Engineer: This site on shikimate kinase from Actinomycetota mixes exposed nonpolar side chains with charged ones and open backbone. How does a binder cover the greasy parts without stranding polar groups away from water? We start from a two-helix minibinder of 64 residues.

The target is: MSVLAPGRNIVLLGLMGAGKTAVGQLLAQRLGRPFTDTDGMVEARARMPVAEIFASEGERGFRRREGEAVRQASALRGQVIAVGGGAVLDPANVTHLRSTGDLVWLAASVEALAQRIGDDPGPARPLLSAGGDVTERLAQLKAEREAAYTAASSAVIDTDGKTPDDIAEAVLEWVRTRPGVLTKQELRA

The starting binder is: MSEKERDLINLILLLEFNVERLEFLIEMYKKSSGKRKKKIKKKIEGTLQSIKFILERIIEVLEN

This is the structural model for those sequences.
Amino acid sequence: MSVLAPGRNIVLLGLMGAGKTAVGQLLAQRLGRPFTDTDGMVEARARMPVAEIFASEGERGFRRREGEAVRQASALRGQVIAVGGGAVLDPANVTHLRSTGDLVWLAASVEALAQRIGDDPGPARPLLSAGGDVTERLAQLKAEREAAYTAASSAVIDTDGKTPDDIAEAVLEWVRTRPGVLTKQELRA
Amino acid sequence: MSEKERDLINLILLLEFNVERLEFLIEMYKKSSGKRKKKIKKKIEGTLQSIKFILERIIEVLEN
Repeated sequence: MSVLAPGRNIVLLGLMGAGKTAVGQLLAQRLGRPFTDTDGMVEARARMPVAEIFASEGERGFRRREGEAVRQASALRGQVIAVGGGAVLDPANVTHLRSTGDLVWLAASVEALAQRIGDDPGPARPLLSAGGDVTERLAQLKAEREAAYTAASSAVIDTDGKTPDDIAEAVLEWVRTRPGVLTKQELRA
Repeated sequence: MSEKERDLINLILLLEFNVERLEFLIEMYKKSSGKRKKKIKKKIEGTLQSIKFILERIIEVLEN
């Protein structure tokens, strides 16, 4: 086996506001790995933001595009991958992601998620805008998805009260214990 | 097809995706202002860094 062979992907999952993009980018930078965001893949291929895909093609159209993005991303090792908050509800996506990577759930309280979303009011989030109060909608999404996140993930990192740097370090500490995730070169760094 | 050849094909596809993402992000950057523009700029910078790492891996695969 070549010492240059890439290790398994580090896959971040969790609800919007959990910090998957910020943490994923920091982790990728520290490891010298590409960072892949499956929502970003969907947007780039569709040439439109996620909100516009939902408006024109509905959630079903978005999920179809998401599945294609997951399949493509999981075909290559040696990445940090952030997946959309609903990606792991589809068992086929989980199968693809697990075949080449280890899944880490960035968990947060509803209160922390709402605060982070309020502090960074980025692009429209269709699943939140359909449901009235943001905190109540986040609680509903969390309750609906918690079993899927638990079943899909190999680790859970509590993100409440932690900086993106703290969370990235915690993920790195955990993946060091996982066979085949980090290369020999990455372990020495 | 060898694992090495498969990896090269997938790296080229990932490179193509990142160029497409860069184009999309530049379009959004031009339409944005304020805090949103700074956030998109950070995504552009991250995409450029990923392209750099992909190119490095292609070179490494070809050298071994």

Analyst: Every structure and binding outcome here is computed, not measured. Binder helix 1 lies along target L76, M41 and A44, while helix 2 crosses P34. Each trial is compared with the template, the best design so far. Mutated residues are always the binder's, and the partners they contact are the target's.

Engineer: What does F24Y, in helix 1, do to the strength of the complex?

Analyst: Nothing notable is predicted, so the template stays. Tyrosine keeps the ring's contacts with E43, R47 and M48 and trades P49 for A44. This partly polar patch seems to accept a hydroxyl without rewarding it.

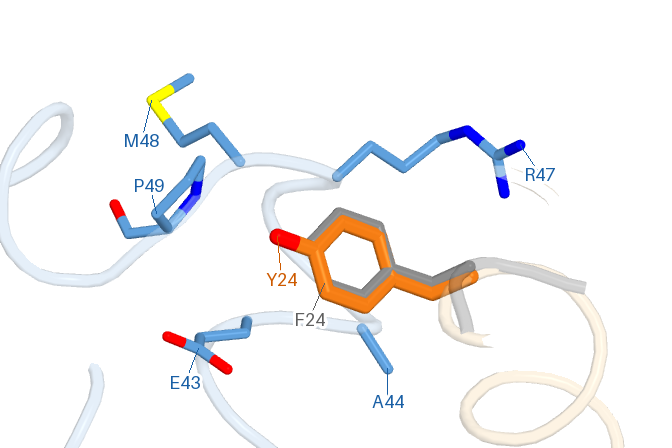
F24Y beside target E43, R47 and M48, with the old side chain gray, the new one orange and target residues blue. Each close-up shows one of several predicted models, with close polar atoms joined by dashes; the text goes by what most predictions agree on, which may be fewer bonds.

Engineer: Does F53N, in helix 2, enhance binding?

Analyst: No, predicted binding is about the same, and F53 stays. Asparagine still touches G32 and R33, loses P34 and hydrogen-bonds to the R33 backbone. The polar bond may offset the lost ring surface.

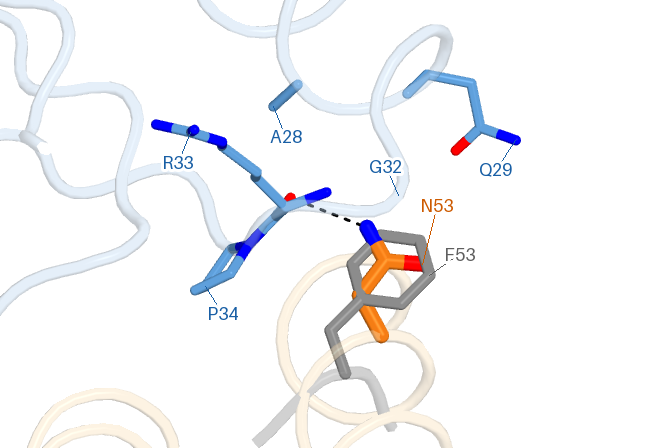
F53N near target G32, R33 and P34.

Engineer: Does R21I, in helix 1, strengthen or weaken the complex?

Analyst: It strengthens it in the prediction and becomes the template. Arginine only grazes D37, G40 and A44, whereas isoleucine rests on G40 and M41, plausibly a better use of that nonpolar surface. Binder N10 and R57 also gain hydrogen bonds to the backbones of target R77 and L4, so the benefit may not be purely local.

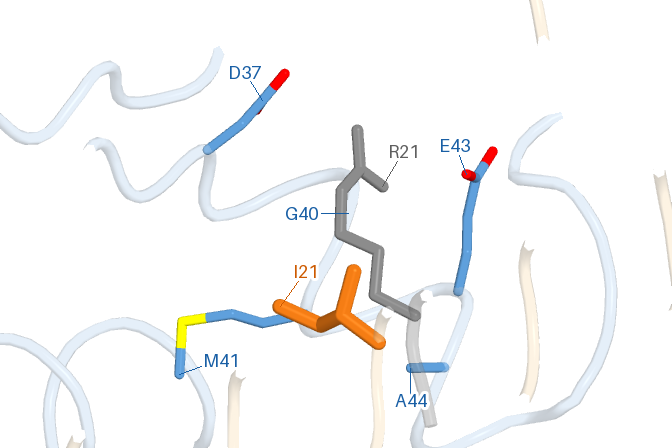
R21I near target G40, M41 and A44.

Engineer: What happens to binding with N10Y, in helix 1?

Analyst: Predicted binding drops sharply, so N10 stays. Tyrosine lies against A75 and L76 but forfeits asparagine's bond to the R77 backbone, and binder L13 and F17 lose L76. The ring is probably too long to replace a short amide at this loop.

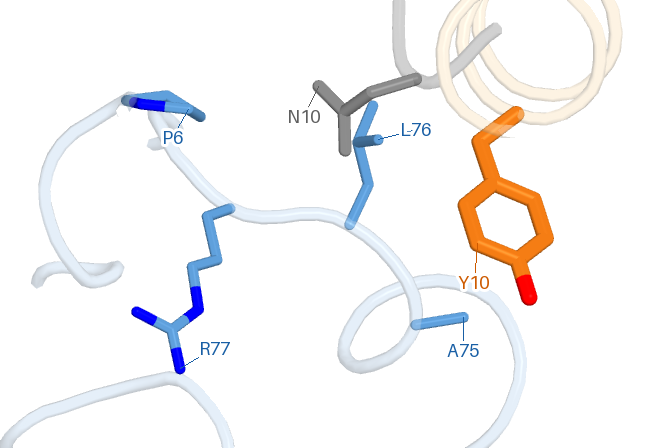
N10Y near target A75, L76 and R77.

Engineer: Does D7L+F24H+E27S+R57W give the target a stronger partner?

Analyst: No, a far weaker one is predicted, and the set is dropped. In helix 1, L7 moves from P6 to L4, H24 loses R47, and S27 gives up glutamate's salt bridge to R47. In helix 2, W57 covers P6, P34 and G78, with its backbone partner now V3 instead of L4. Binder N10 also loses its R77 bond. Releasing R47 may hurt, but no mutation is isolated.

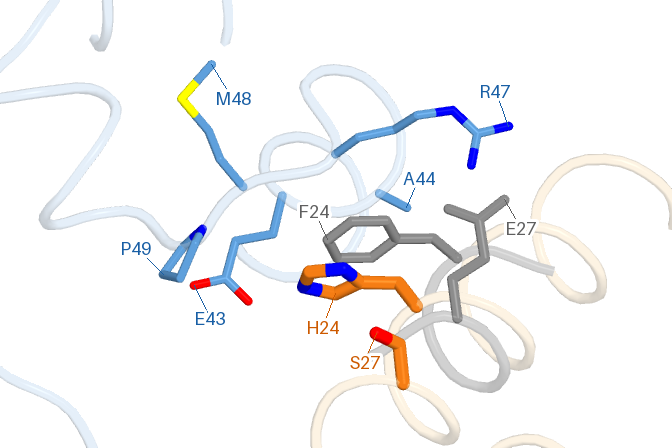
F24H+E27S near target E43, R47 and M48.

Engineer: Would L14F, in helix 1, be a step backward?

Analyst: Yes, modelled binding worsens greatly, so leucine stays. Phenylalanine keeps L76 and Q79 and adds T36, but binder L13 and F17 lose L76, and N10 loses its R77 bond. The extra bulk seems to unseat its neighbors.

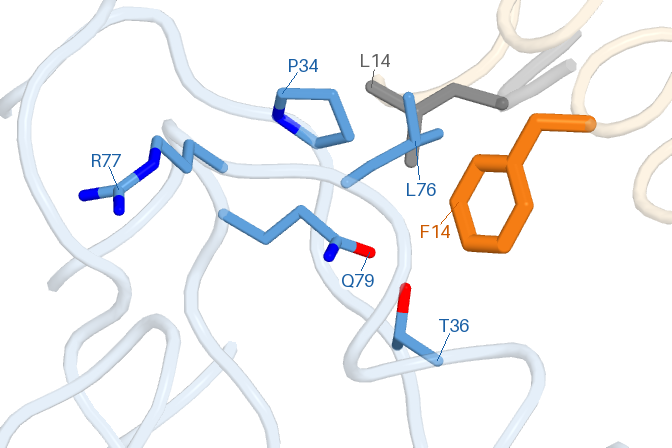
L14F near target T36, L76 and Q79.

Engineer: What does R36L, in helix 2, do to the complex's strength?

Analyst: Nothing notable in the prediction, and it is not kept. Arginine merely brushes P49 and P123, and leucine finds no lasting partner, suggesting a peripheral position.

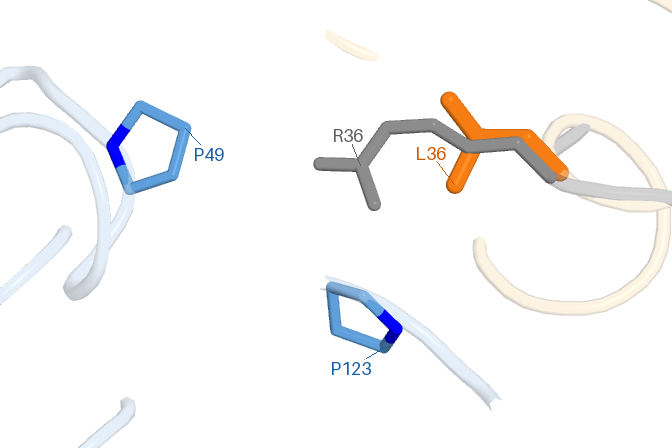
R36L with target P49 and P123.

Engineer: Does F17V+E20A+E27K+S50H enhance binding?

Analyst: No, predicted binding is far worse, and the template stands. The variant has no reliable placement, so only the old contacts can guide us. In helix 1, F17 covers T36, M41, Q72 and L76, E20 skims A44 and R45, and E27 pairs with R47. In helix 2, S50 sits on P34 and bonds to the F35 backbone. Lysine could repel R47 and histidine could crowd the strand, but both are guesses.

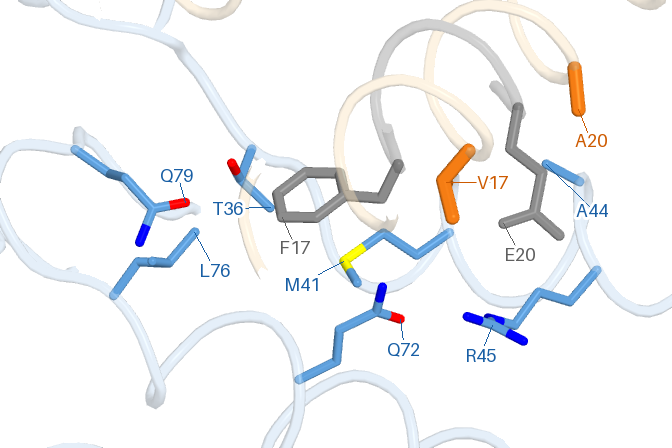
F17V+E20A with target M41, A44, R45 and L76.

Engineer: Does D7E+L14F+E27V+V61T strengthen or weaken the complex?

Analyst: It weakens it in the model and is dropped. E7 loosens from P6, V27 cannot pair with R47, and T61 in helix 2 loses a faint touch on L4. F14 adds A73 to L76 and Q79, while its neighbors lose the same contacts as with L14F alone. That makes it a suspect, though the others may contribute.

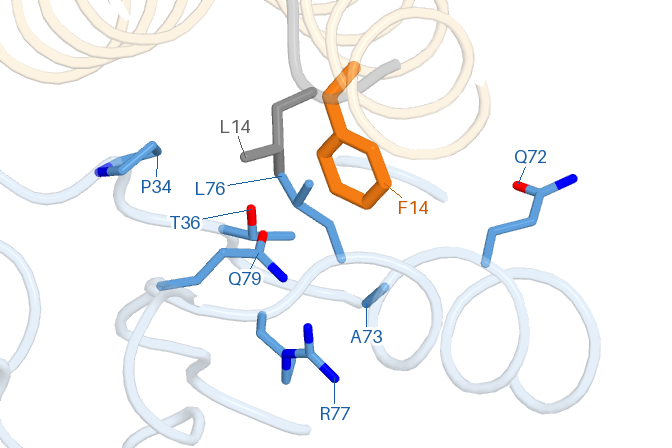
L14F near target A73, L76 and Q79.

Engineer: What happens to binding with L14F+F17Y+F53M+R57K?

Analyst: It is predicted to fall steeply, so the template holds. F14 keeps leucine's partners, but Y17 loses T36 and L76, M53 loses Q29, and K57 gives up the L4 backbone bond. The N10 bond to R77 goes too. L14F could account for much of this, but the shares cannot be separated.

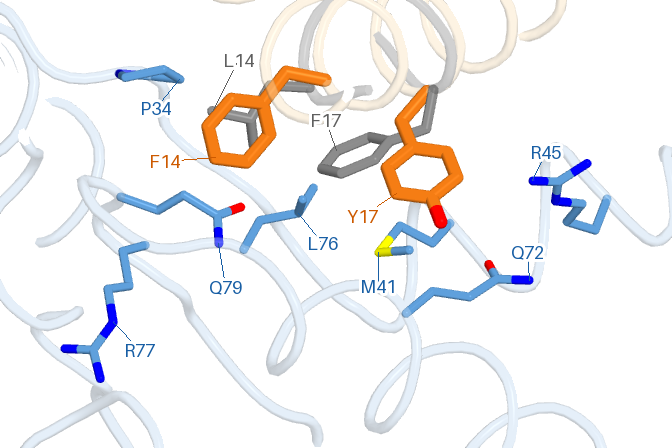
F17Y+L14F near target M41, Q72, L76 and Q79.

Engineer: Does F53W give the target a stronger partner?

Analyst: No, a much weaker one is expected, and F53 stays. Tryptophan adds A28 to Q29, G32 and R33, yet binder N10 loses its R77 bond. The local contacts do not explain the drop. Perhaps the larger ring shifts the whole binder.

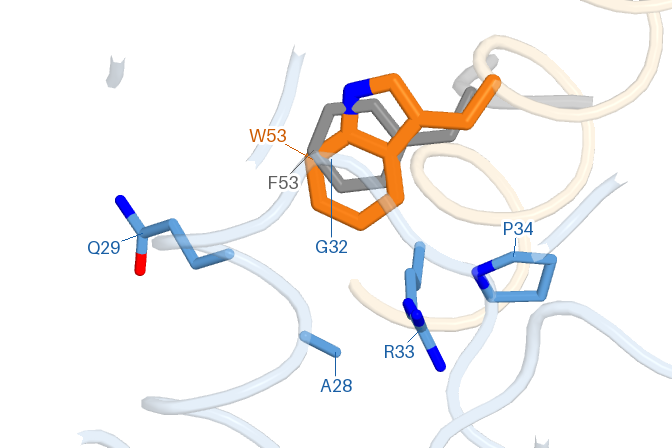
F53W near target A28, Q29, G32 and R33.

Engineer: Would F17L+I21T+F24R+K39L be a step backward?

Analyst: No, the prediction is more like standing still, so nothing is kept. L17 holds only M41 and Q72, T21 leaves G40 and M41, and R24 sits near the like charges of R45 and R47. In helix 2, L39 loses lysine's salt bridge to D120. The binder shifts and its M28 picks up R47 and M48, which may compensate.

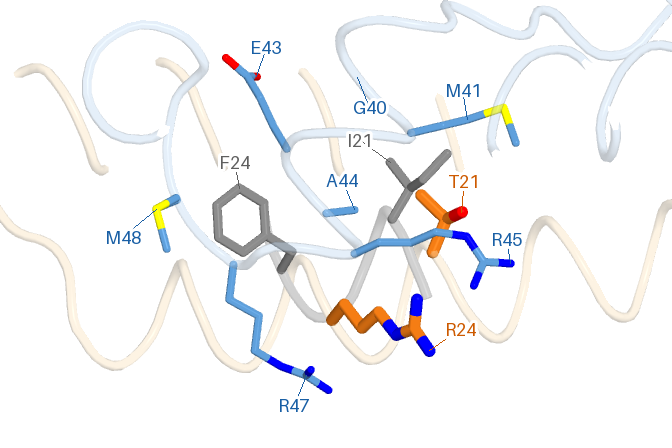
F24R+I21T near target A44, R45 and R47.

Engineer: What does F17I+N18Q+I21R+F24Y, all in helix 1, do to the complex's strength?

Analyst: It is predicted to strengthen it, and this becomes the template. I17 keeps M41 and Q72 while releasing T36 and L76. Q18, longer than asparagine, turns a glancing contact into a hydrogen bond with the F35 backbone. The restored R21 trades M41 for a salt bridge with E43, absent at the start, and Y24 keeps phenylalanine's partners. The new polar pairings may explain the gain, but credit belongs to the set.

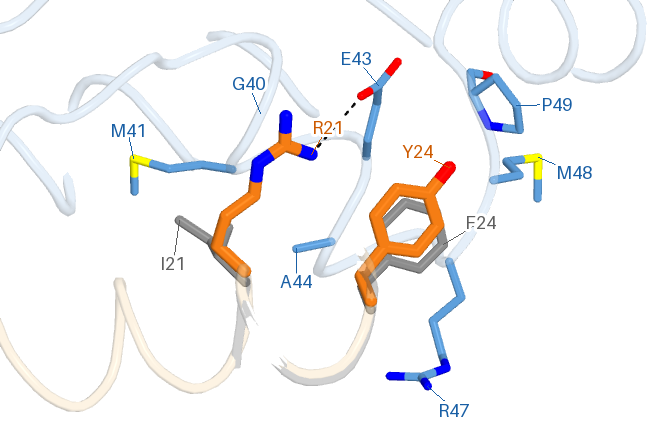
F24Y+I21R near target G40, E43, A44 and R47.

Engineer: Does L13I, in helix 1, enhance binding?

Analyst: No, it reduces predicted binding, so leucine stays. Leucine rests on L76, whereas isoleucine only grazes L76 and Q72. Binder N10 loses its R77 bond and R21 its E43 bridge. Branching closer to the backbone probably spoils the fit.

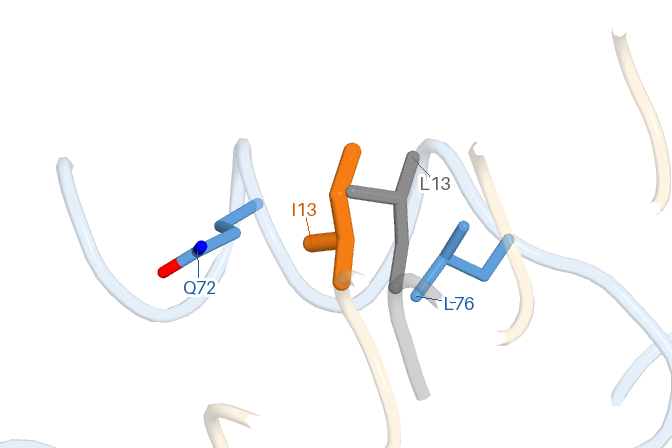
L13I near target Q72 and L76.

Engineer: Does R57W strengthen or weaken the complex?

Analyst: Neither, by prediction, and it is not adopted. Arginine has no stable partner in this template, while tryptophan covers P6 and G78 and bonds to the L4 backbone. The contacts do not explain why this brings no gain.

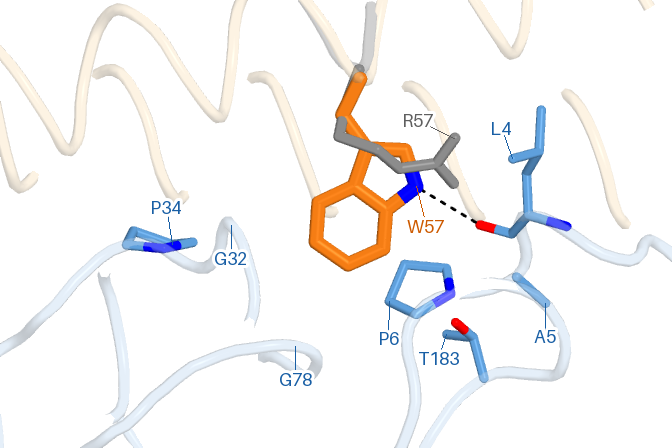
R57W near target L4, P6 and G78.

Engineer: What happens to binding with N64I, at the binder's tail?

Analyst: Predicted binding stays put, and so does the template. Neither side chain holds a lasting contact, so a greasier residue apparently has nothing to bury against.

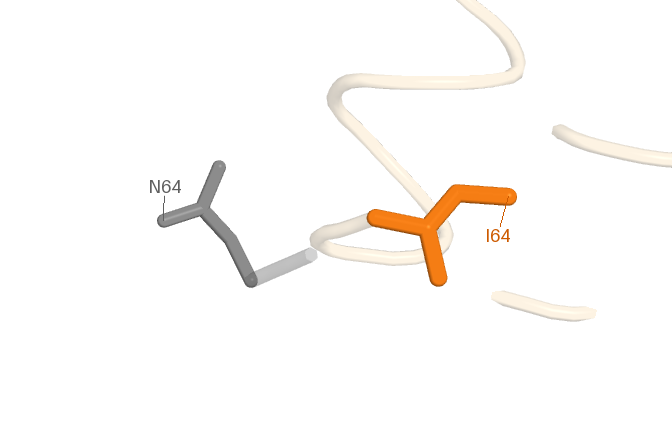
N64I with the old binder laid onto the new pose and no target residue close enough to draw.

Engineer: Which design comes out best?

Analyst: The template from F17I+N18Q+I21R+F24Y. Since position 21 returns to arginine, its net change is F17I+N18Q+F24Y. It has a confidently modelled interface and is predicted to bind far better than the start.

Its sequence is: MSEKERDLINLILLLEIQVERLEYLIEMYKKSSGKRKKKIKKKIEGTLQSIKFILERIIEVLEN

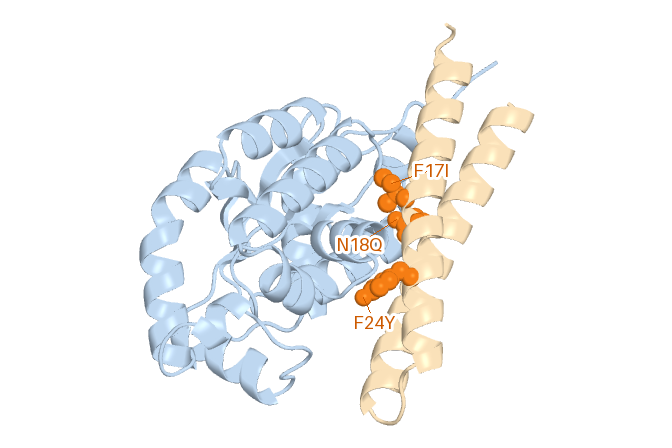
The final complex, with the target pale blue, the binder pale orange and side chains that differ from the start as orange spheres.

Engineer: So what does this target want from a binder?

Analyst: The predictions favor a close fit around target L76, with leucines at binder 13 and 14 and a short amide at 10 bonding to the R77 backbone. That bond is missing from every weaker variant with a reliable placement. Further along, they favor a combination of isoleucine at 17 on M41, glutamine at 18 reaching the F35 backbone, arginine at 21 pairing with E43, and an aromatic ring at 24 over A44, R47 and M48.

The best design also keeps binder E27 against target R47, and binder S50 and I54 on target P34, though none is tested alone. Position 53 tolerates phenylalanine or, on the starting design, asparagine, while the changes at 36, 57 and 64 make little difference by themselves. The predictions argue against tyrosine at 10, isoleucine at 13, phenylalanine at 14 and tryptophan at 53. Here a larger side chain can touch more of the target and still lower predicted binding.